# Refining a minibinder against a glyoxalase-family protein

The target is a glyoxalase/fosfomycin resistance/dioxygenase domain-containing protein.

Target sequence: MTVQLRAYLNFPGTTREALETYRDIFGGELILSTFGEFHAVPEGHEAAGKIMHAELTTEHFVLNAADAIPDMHPVTIGDNVNLALMGTGEEDLAALTAIFDRLAEGGEVEMPLQKQIWGDVYGAVVDRFAMHWMINVGGVGGDRGDAAGEEQAAPVADPTR

Starting binder: SLMARTVRRTKAIAKEAWERGDLSLGHRRLTRLAREVEAEGRGTREAPSARLLVLAAARYMPP

Co-folded model of the target and the binder:
Amino acid sequence: MTVQLRAYLNFPGTTREALETYRDIFGGELILSTFGEFHAVPEGHEAAGKIMHAELTTEHFVLNAADAIPDMHPVTIGDNVNLALMGTGEEDLAALTAIFDRLAEGGEVEMPLQKQIWGDVYGAVVDRFAMHWMINVGGVGGDRGDAAGEEQAAPVADPTR
Amino acid sequence: SLMARTVRRTKAIAKEAWERGDLSLGHRRLTRLAREVEAEGRGTREAPSARLLVLAAARYMPP
Repeated sequence: MTVQLRAYLNFPGTTREALETYRDIFGGELILSTFGEFHAVPEGHEAAGKIMHAELTTEHFVLNAADAIPDMHPVTIGDNVNLALMGTGEEDLAALTAIFDRLAEGGEVEMPLQKQIWGDVYGAVVDRFAMHWMINVGGVGGDRGDAAGEEQAAPVADPTR
Repeated sequence: SLMARTVRRTKAIAKEAWERGDLSLGHRRLTRLAREVEAEGRGTREAPSARLLVLAAARYMPP
């Protein structure tokens, strides 16, 4: 398959700090390319040290990012996009709980990461860089229900009926 | 690596465009480079990343 979806984040001058934070949280390789080294702004421009293009490659995903330059490509911070981290089982729950707590540092928890009535663990947080994250972990808590278990006795011949 | 070669070529094109005072030519050359990178790296994980870098640089070279 040759089609890929990439999250390309635009920050108001904070791309380096944001992506270094995400690398520390998720692991992986971070490549940062500045406006100055790529001649993307005039020599001596105040944005020369800002990030023209960044790429974080983790085990599970790739993030791209760049700094918005107010007099060229301004950015408006919105709230209509979320990045969702999806996991399954207790190992993923432990990892994603730690990630949720790290993303919450200096940010705002919108929904505490906790078990929902249908069995999944779900939470939502806005990090200190204004990125909106959702975390959902299925297959936790051991109670997969009768439908999920598949080895449950068939409801046929239930003597209590 | 494909990324290392792409970075070098992108910087060279951008530098020459500024030296010649011809950012429109620089834009067209970066757009062509993006296609060459796709062809050279077809099917690899590096090709989309390398292409995005070239297109990011082209954004700052007005046509």

All structures here are modelled, so every effect on binding is a prediction rather than a measurement.

## Round 1

Q: Binder Trp18 hydrogen-bonds to the target's His39 backbone and rests against His39 and Pro42, while binder Pro48 touches target Gln4. Does Trp18→Arg + Pro48→Arg cost us any binding?

A: No, predicted binding improves, and this becomes the running best. Arg18 bonds to the backbones of target His39 and Ala40, and Arg48 to that of target Thr2. Long, hydrogen-donating side chains may suit this exposed backbone, though neither swap is isolated.

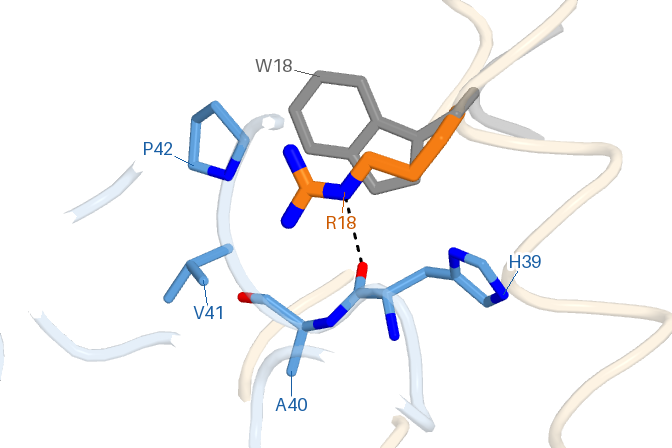
Trp18→Arg, with the old side chain gray, the new one orange, and target His39, Ala40, Val41 and Pro42 blue. In every panel, a dashed line is a polar contact in that particular model; some don't hold up in repeat predictions, and the text doesn't count them.

## Round 2

Q: Leu52, in the binder's third helix, lies against target Tyr8, His53 and Asn64. How does Leu52→Met change binding?

A: It leaves predicted binding as is, so leucine stays. Methionine keeps those neighbours and adds target Arg6, apparently an even exchange between similarly sized nonpolar residues.

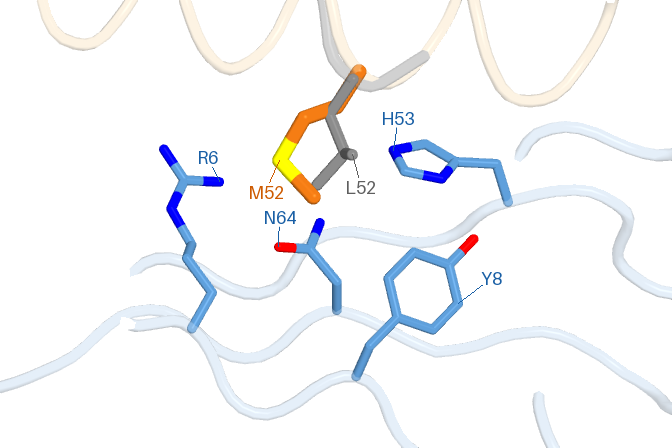
Leu52→Met beside target Arg6, Tyr8, His53 and Asn64.

## Round 3

Q: Binder Leu52 covers that same patch, and binder Arg59 hydrogen-bonds to target His73. Say we make Leu52→Ala + Arg59→Trp: gain, loss, or no real change?

A: A predicted loss, and the pair is dropped. Alanine only grazes target His53, and tryptophan meets His73 without the hydrogen bond. Either the lost packing or the lost bond could be responsible.

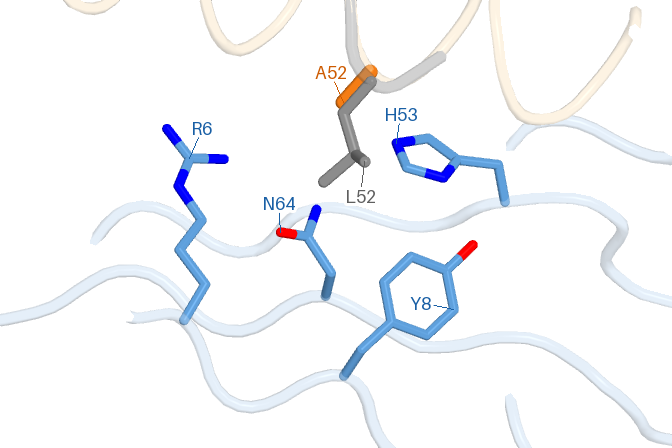
Leu52→Ala beside target Arg6, Tyr8, His53 and Asn64.

## Round 4

Q: Val7, in the binder's first helix, leans on target Phe38. Is Val7→Ala favourable or unfavourable?

A: Favourable in the model, and it joins the running best. Alanine still touches Phe38, so the contacts don't explain the gain. Perhaps a smaller side chain lets the helix settle more comfortably against the ring.

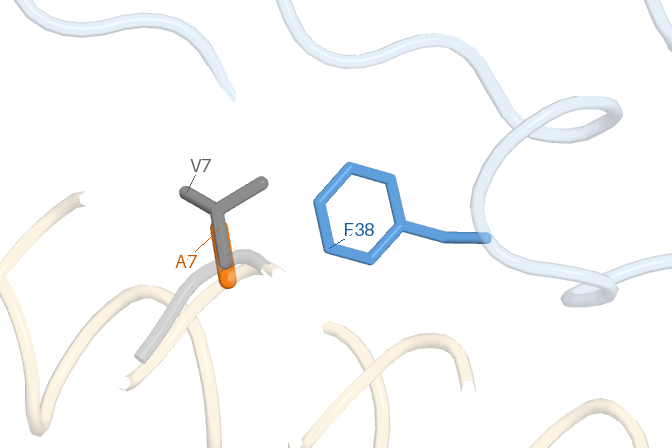
Val7→Ala beside target Phe38.

## Round 5

Q: Binder Lys11 forms a salt bridge with target Glu37 and lies along target Phe38. Would Lys11→Arg be an upgrade?

A: No, the prediction is more of a wash, and lysine stays. Arginine touches both residues without the salt bridge, which suggests the bridge is not decisive.

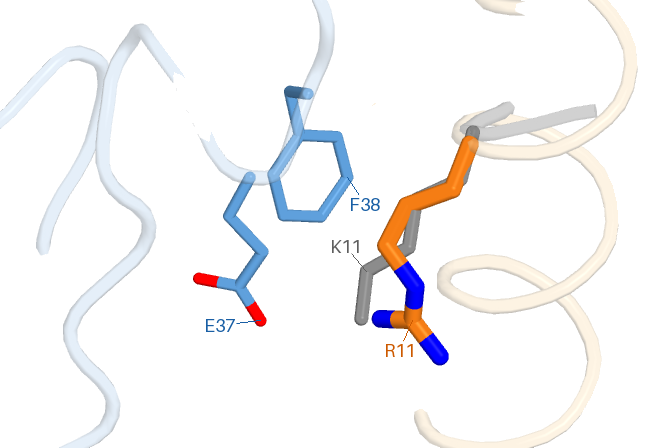
Lys11→Arg beside target Glu37 and Phe38.

## Round 6

Q: Binder Arg48 bonds to the target's Thr2 backbone and touches its Gln4. Does Arg48→Leu cost us anything?

A: No, predicted binding holds, and the running best stands. Leucine contacts target Gln4 and Arg6, while binder Leu52 leaves its usual partners for Arg6. The Thr2 bond seems dispensable.

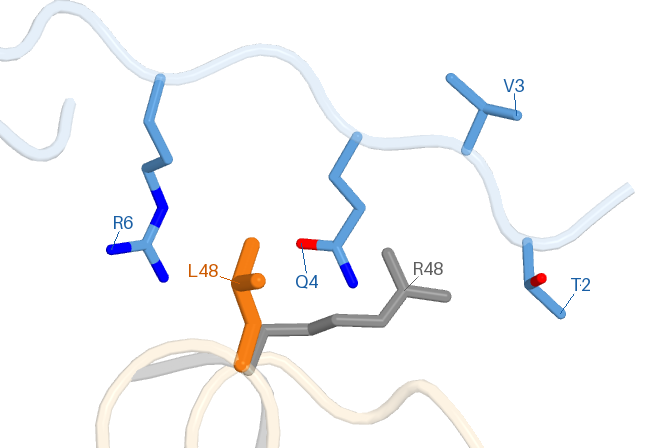
Arg48→Leu beside target Thr2, Val3, Gln4 and Arg6.

## Round 7

Q: Binder Ser49 hydrogen-bonds to target Arg6 and Glu55. What does Ser49→Tyr do to binding?

A: It sharply erodes predicted binding and is discarded. Tyrosine presses on target Arg6, Glu55 and Val62 without either bond, and binder Leu52 loses target Tyr8, His53 and Asn64. The ring is probably too bulky to place its hydroxyl where serine does.

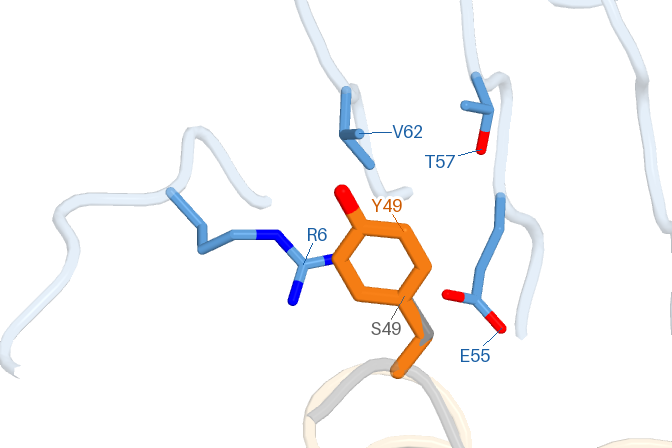
Ser49→Tyr beside target Arg6, Glu55, Thr57 and Val62.

## Round 8

Q: Binder Ala7, Lys11 and Leu53 all touch target Phe38, with Lys11 also bridging to target Glu37 and Leu53 meeting target His53. Is Ala7→Ile + Lys11→Arg + Leu53→Ile a gain, a loss, or neither?

A: A computed loss, so none is kept. Both isoleucines still reach Phe38, arginine trades the salt bridge for a bond to the Glu37 backbone, and binder Leu52 loses target Tyr8 and Asn64. Since Lys11→Arg alone looks neutral, suspicion falls on the isoleucines, which branch close to the helix backbone.

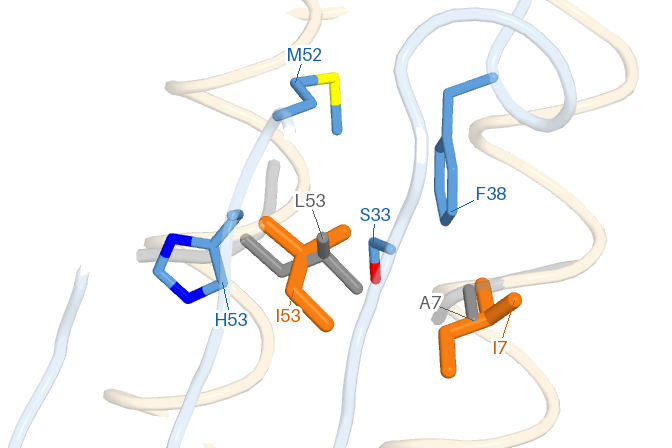
Leu53→Ile and Ala7→Ile beside target Ser33, Phe38, Met52 and His53.

## Round 9

Q: Binder Arg18 holds the backbone of target His39 and Ala40, and binder Ala56 sits against target His53. Is Arg18→Asn + Ala56→Trp favourable or unfavourable?

A: Strongly unfavourable, by prediction, and both are dropped. Asparagine keeps only the His39 bond. Tryptophan bonds to target Tyr8 and touches target Met52 and His53, but binder Ala7 loses target Phe38. The large ring may prop the proteins apart, though the shorter asparagine could also contribute.

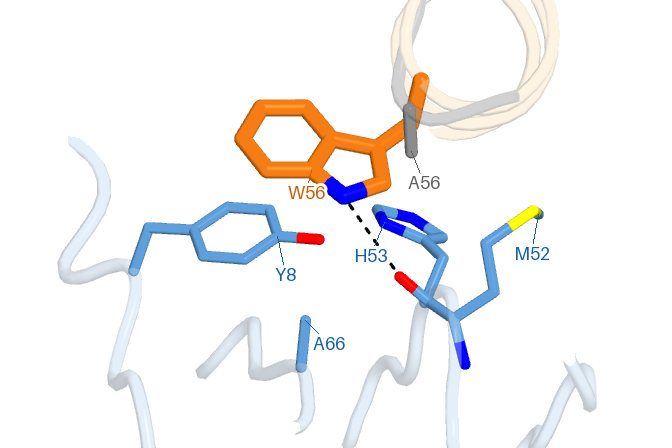
Ala56→Trp beside target Tyr8, Met52, His53 and Ala66.

## Round 10

Q: Binder Met3 brushes target Ile31, while binder Lys11, Ser49 and Arg59 make their polar links to target Glu37, Arg6, Glu55 and His73. Would Met3→Arg + Lys11→Ala + Ser49→Arg + Arg59→Lys be an upgrade?

A: No, a predicted downgrade, and the set is discarded. Arg49 forms a salt bridge with target Glu55 and bonds to target Thr57, but brings its positive charge close to target Arg6. The Glu37 bridge and His73 bond also disappear, so both repulsion and lost links are plausible causes.

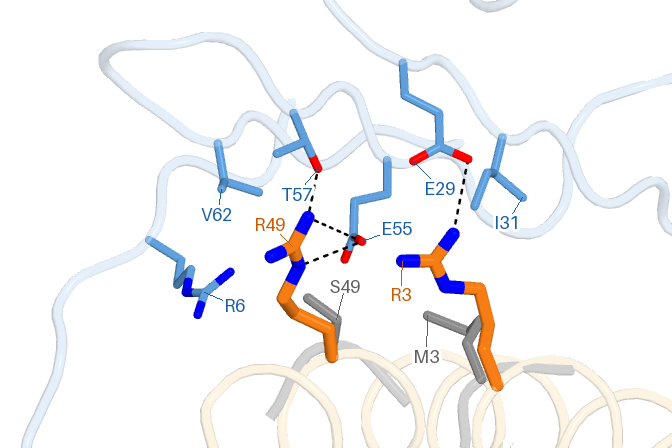
Ser49→Arg and Met3→Arg beside target Arg6, Ile31, Glu55 and Thr57.

## Round 11

Q: Binder Met3 scarcely reaches target Ile31. Is there a cost to Met3→Phe?

A: No, modelled binding holds, and methionine stays. Phenylalanine settles on Ile31, while binder Leu52 exchanges its usual partners for target Arg6. The two changes may offset each other.

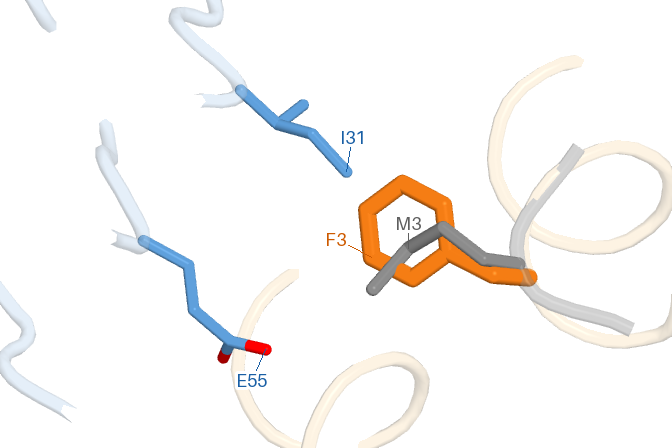
Met3→Phe beside target Ile31 and Glu55.

## Round 12

Q: Binder Leu52 touches target Tyr8, His53 and Asn64, binder Ala57 touches target Met52, and binder Arg51 and Pro63 make no lasting contact. How does Arg51→Val + Leu52→Met + Ala57→Leu + Pro63→Gln change binding?

A: It boosts predicted binding, and all four enter the running best. Leu57 spans target Phe38, Ala40 and Met52, and the binder's own Met52 meets target Arg6, Tyr8 and Asn64. Val51 and Gln63 stay off the interface. Leucine filling a nonpolar patch is the likeliest explanation, but it is not tested alone.

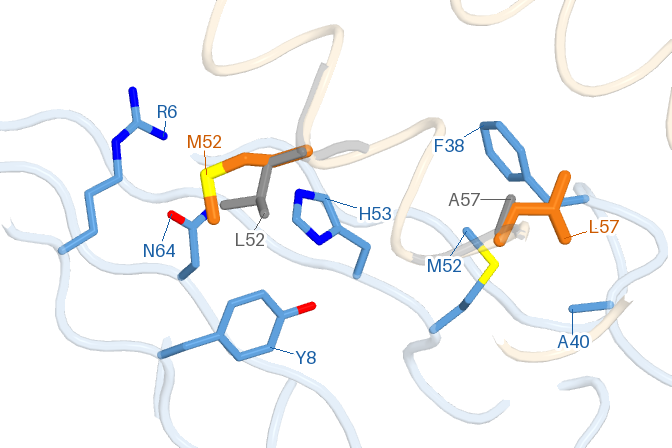
Leu52→Met and Ala57→Leu beside target Arg6, Tyr8, Phe38, Ala40, Met52 and Asn64.

## Round 13

Q: Binder Arg45 skims target Arg6, Thr57 and Val62, and binder Ala56 rests on target His53. Say we make Arg45→Ala + Ala56→Tyr: gain, loss, or no real change?

A: A large predicted loss, and neither is kept. Ala45 only skims Arg6. Tyrosine leaves His53 for target Tyr8, Met52 and Ala66 and bonds to target Asn10. As with tryptophan, the extra contacts may reflect crowding at binder position 56.

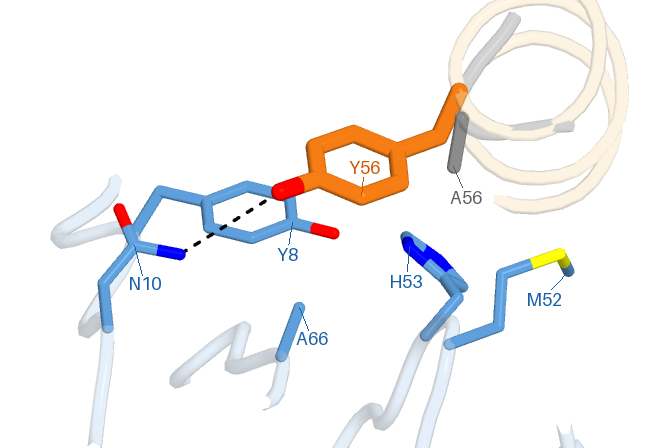
Ala56→Tyr beside target Tyr8, Asn10, Met52, His53 and Ala66.

## Round 14

Q: Binder Ser49 bonds to target Arg6 and Glu55, and binder Arg59 to target His73. Is Ser49→Asn + Arg59→Leu favourable or unfavourable?

A: Very unfavourable in the model, so the running best stands. Asparagine preserves serine's bonds, but binder Met52 loses Arg6 and Leu59 lets go of the target. Losing His73 may be the cause, or even asparagine may be too large here.

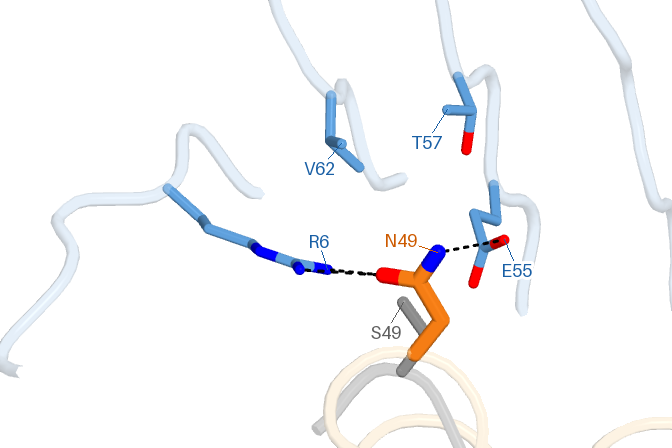
Ser49→Asn beside target Arg6, Glu55, Thr57 and Val62.

## Round 15

Q: Met61, in a binder loop, grazes target His39. Would Met61→Phe be an upgrade?

A: No, a predicted wash, so it is not adopted this round. Phenylalanine and binder Ala14 both gain contact with His39, which apparently adds little.

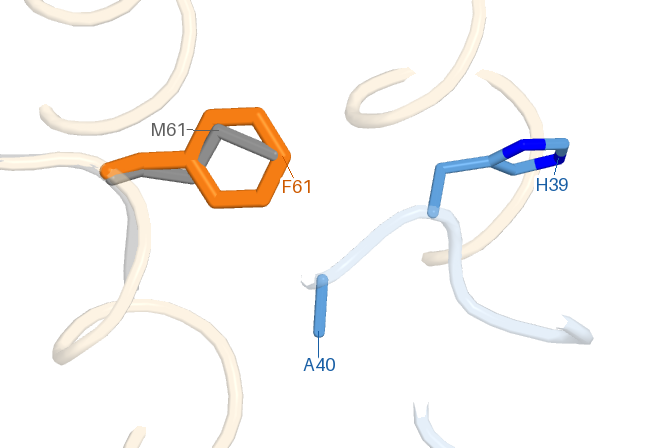
Met61→Phe beside target His39 and Ala40.

## Round 16

Q: Binder Lys15 touches target His39, binder Leu57 covers target Phe38, Ala40 and Met52, and binder Arg59 bonds to target His73. Does Lys15→Asn + Leu57→Arg + Arg59→Lys cost us anything?

A: Yes, a great deal of predicted binding, and all are dropped. Asn15 still touches His39. Arg57 bonds to the backbone of Phe38 and His39, but binder Arg18 loses its own backbone bonds and Lys59 lacks the His73 bond. A charge in this nonpolar patch may fit poorly and displace Arg18.

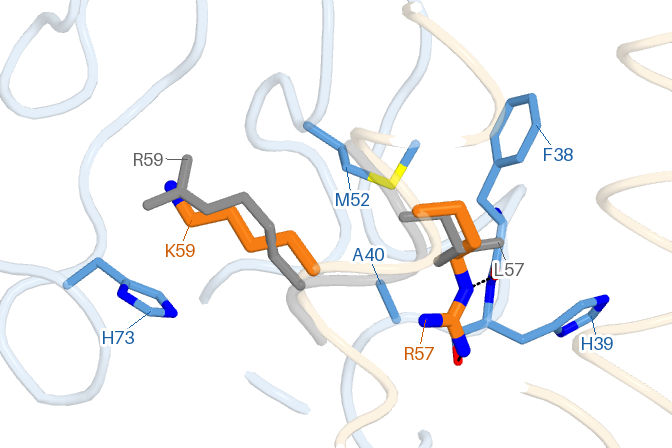
Leu57→Arg and Arg59→Lys beside target Phe38, His39, Ala40, Met52 and His73.

## Round 17

Q: Binder Thr44 and Ala58 have no consistent target partner, and binder Met61 grazes target His39. What does Thr44→Ser + Ala58→Arg + Met61→Phe do to binding?

A: It boosts computed binding, and all three are kept. Ser44 and Arg58 find no regular partner, and Phe61 only brushes target His39 and Ala40. The contacts don't explain this gain.

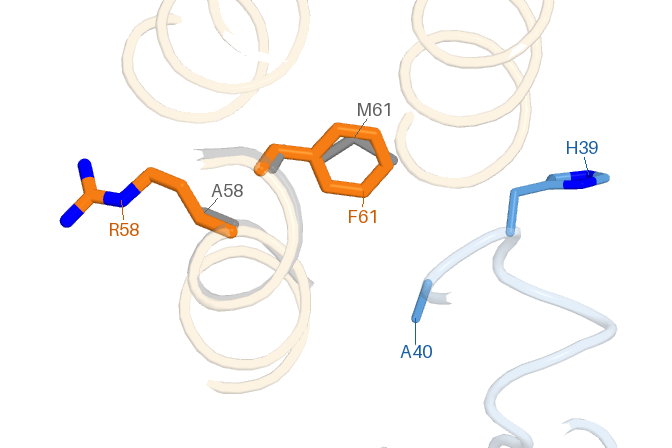
Met61→Phe and Ala58→Arg with target His39 and Ala40.

## What this target wants

The best design overall comes from round 17 and is predicted to bind far better than the start, with a confidently modelled interface. It carries Val7→Ala + Trp18→Arg + Thr44→Ser + Pro48→Arg + Arg51→Val + Leu52→Met + Ala57→Leu + Ala58→Arg + Met61→Phe + Pro63→Gln.

Final binder: SLMARTARRTKAIAKEARERGDLSLGHRRLTRLAREVEAEGRGSREARSAVMLVLALRRYFPQ

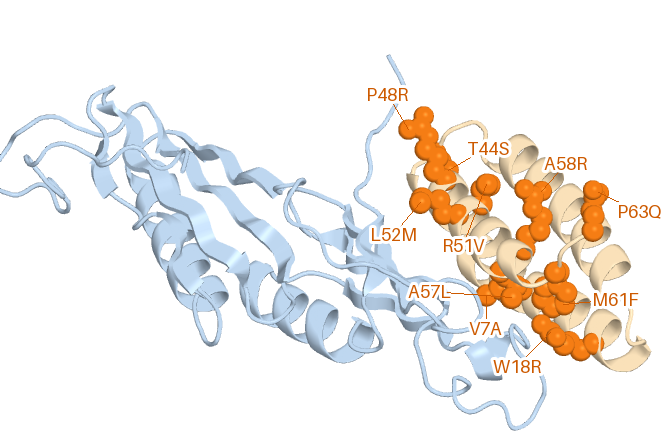
The final complex, with the target pale blue, the binder pale orange and the side chains changed from the start as orange spheres.

The predictions favour close packing around target Phe38 and Met52, with a small alanine at binder position 7 and leucines at 53 and 57. Binder Tyr60, never varied, spreads across target Phe35, Ala40, Met52, Met72 and His73. Leucine or methionine suits binder position 52, against target Tyr8 and Asn64.

Around that packing they favour hydrogen bonds: from binder Arg18 to the target's His39 and Ala40 backbone, from a compact Ser49 to target Arg6 and Glu55, and from Arg59 to target His73. Binder positions 3, 11, 48 and 61 tolerate the single swaps tried.

They most directly disfavour tyrosine at binder position 49. Combined swaps also argue against other larger residues there, aromatic rings at 56, arginine at 57, isoleucines at 7 and 53, and replacing Arg59. Against this target, a side chain that fits is often predicted to beat one that touches more.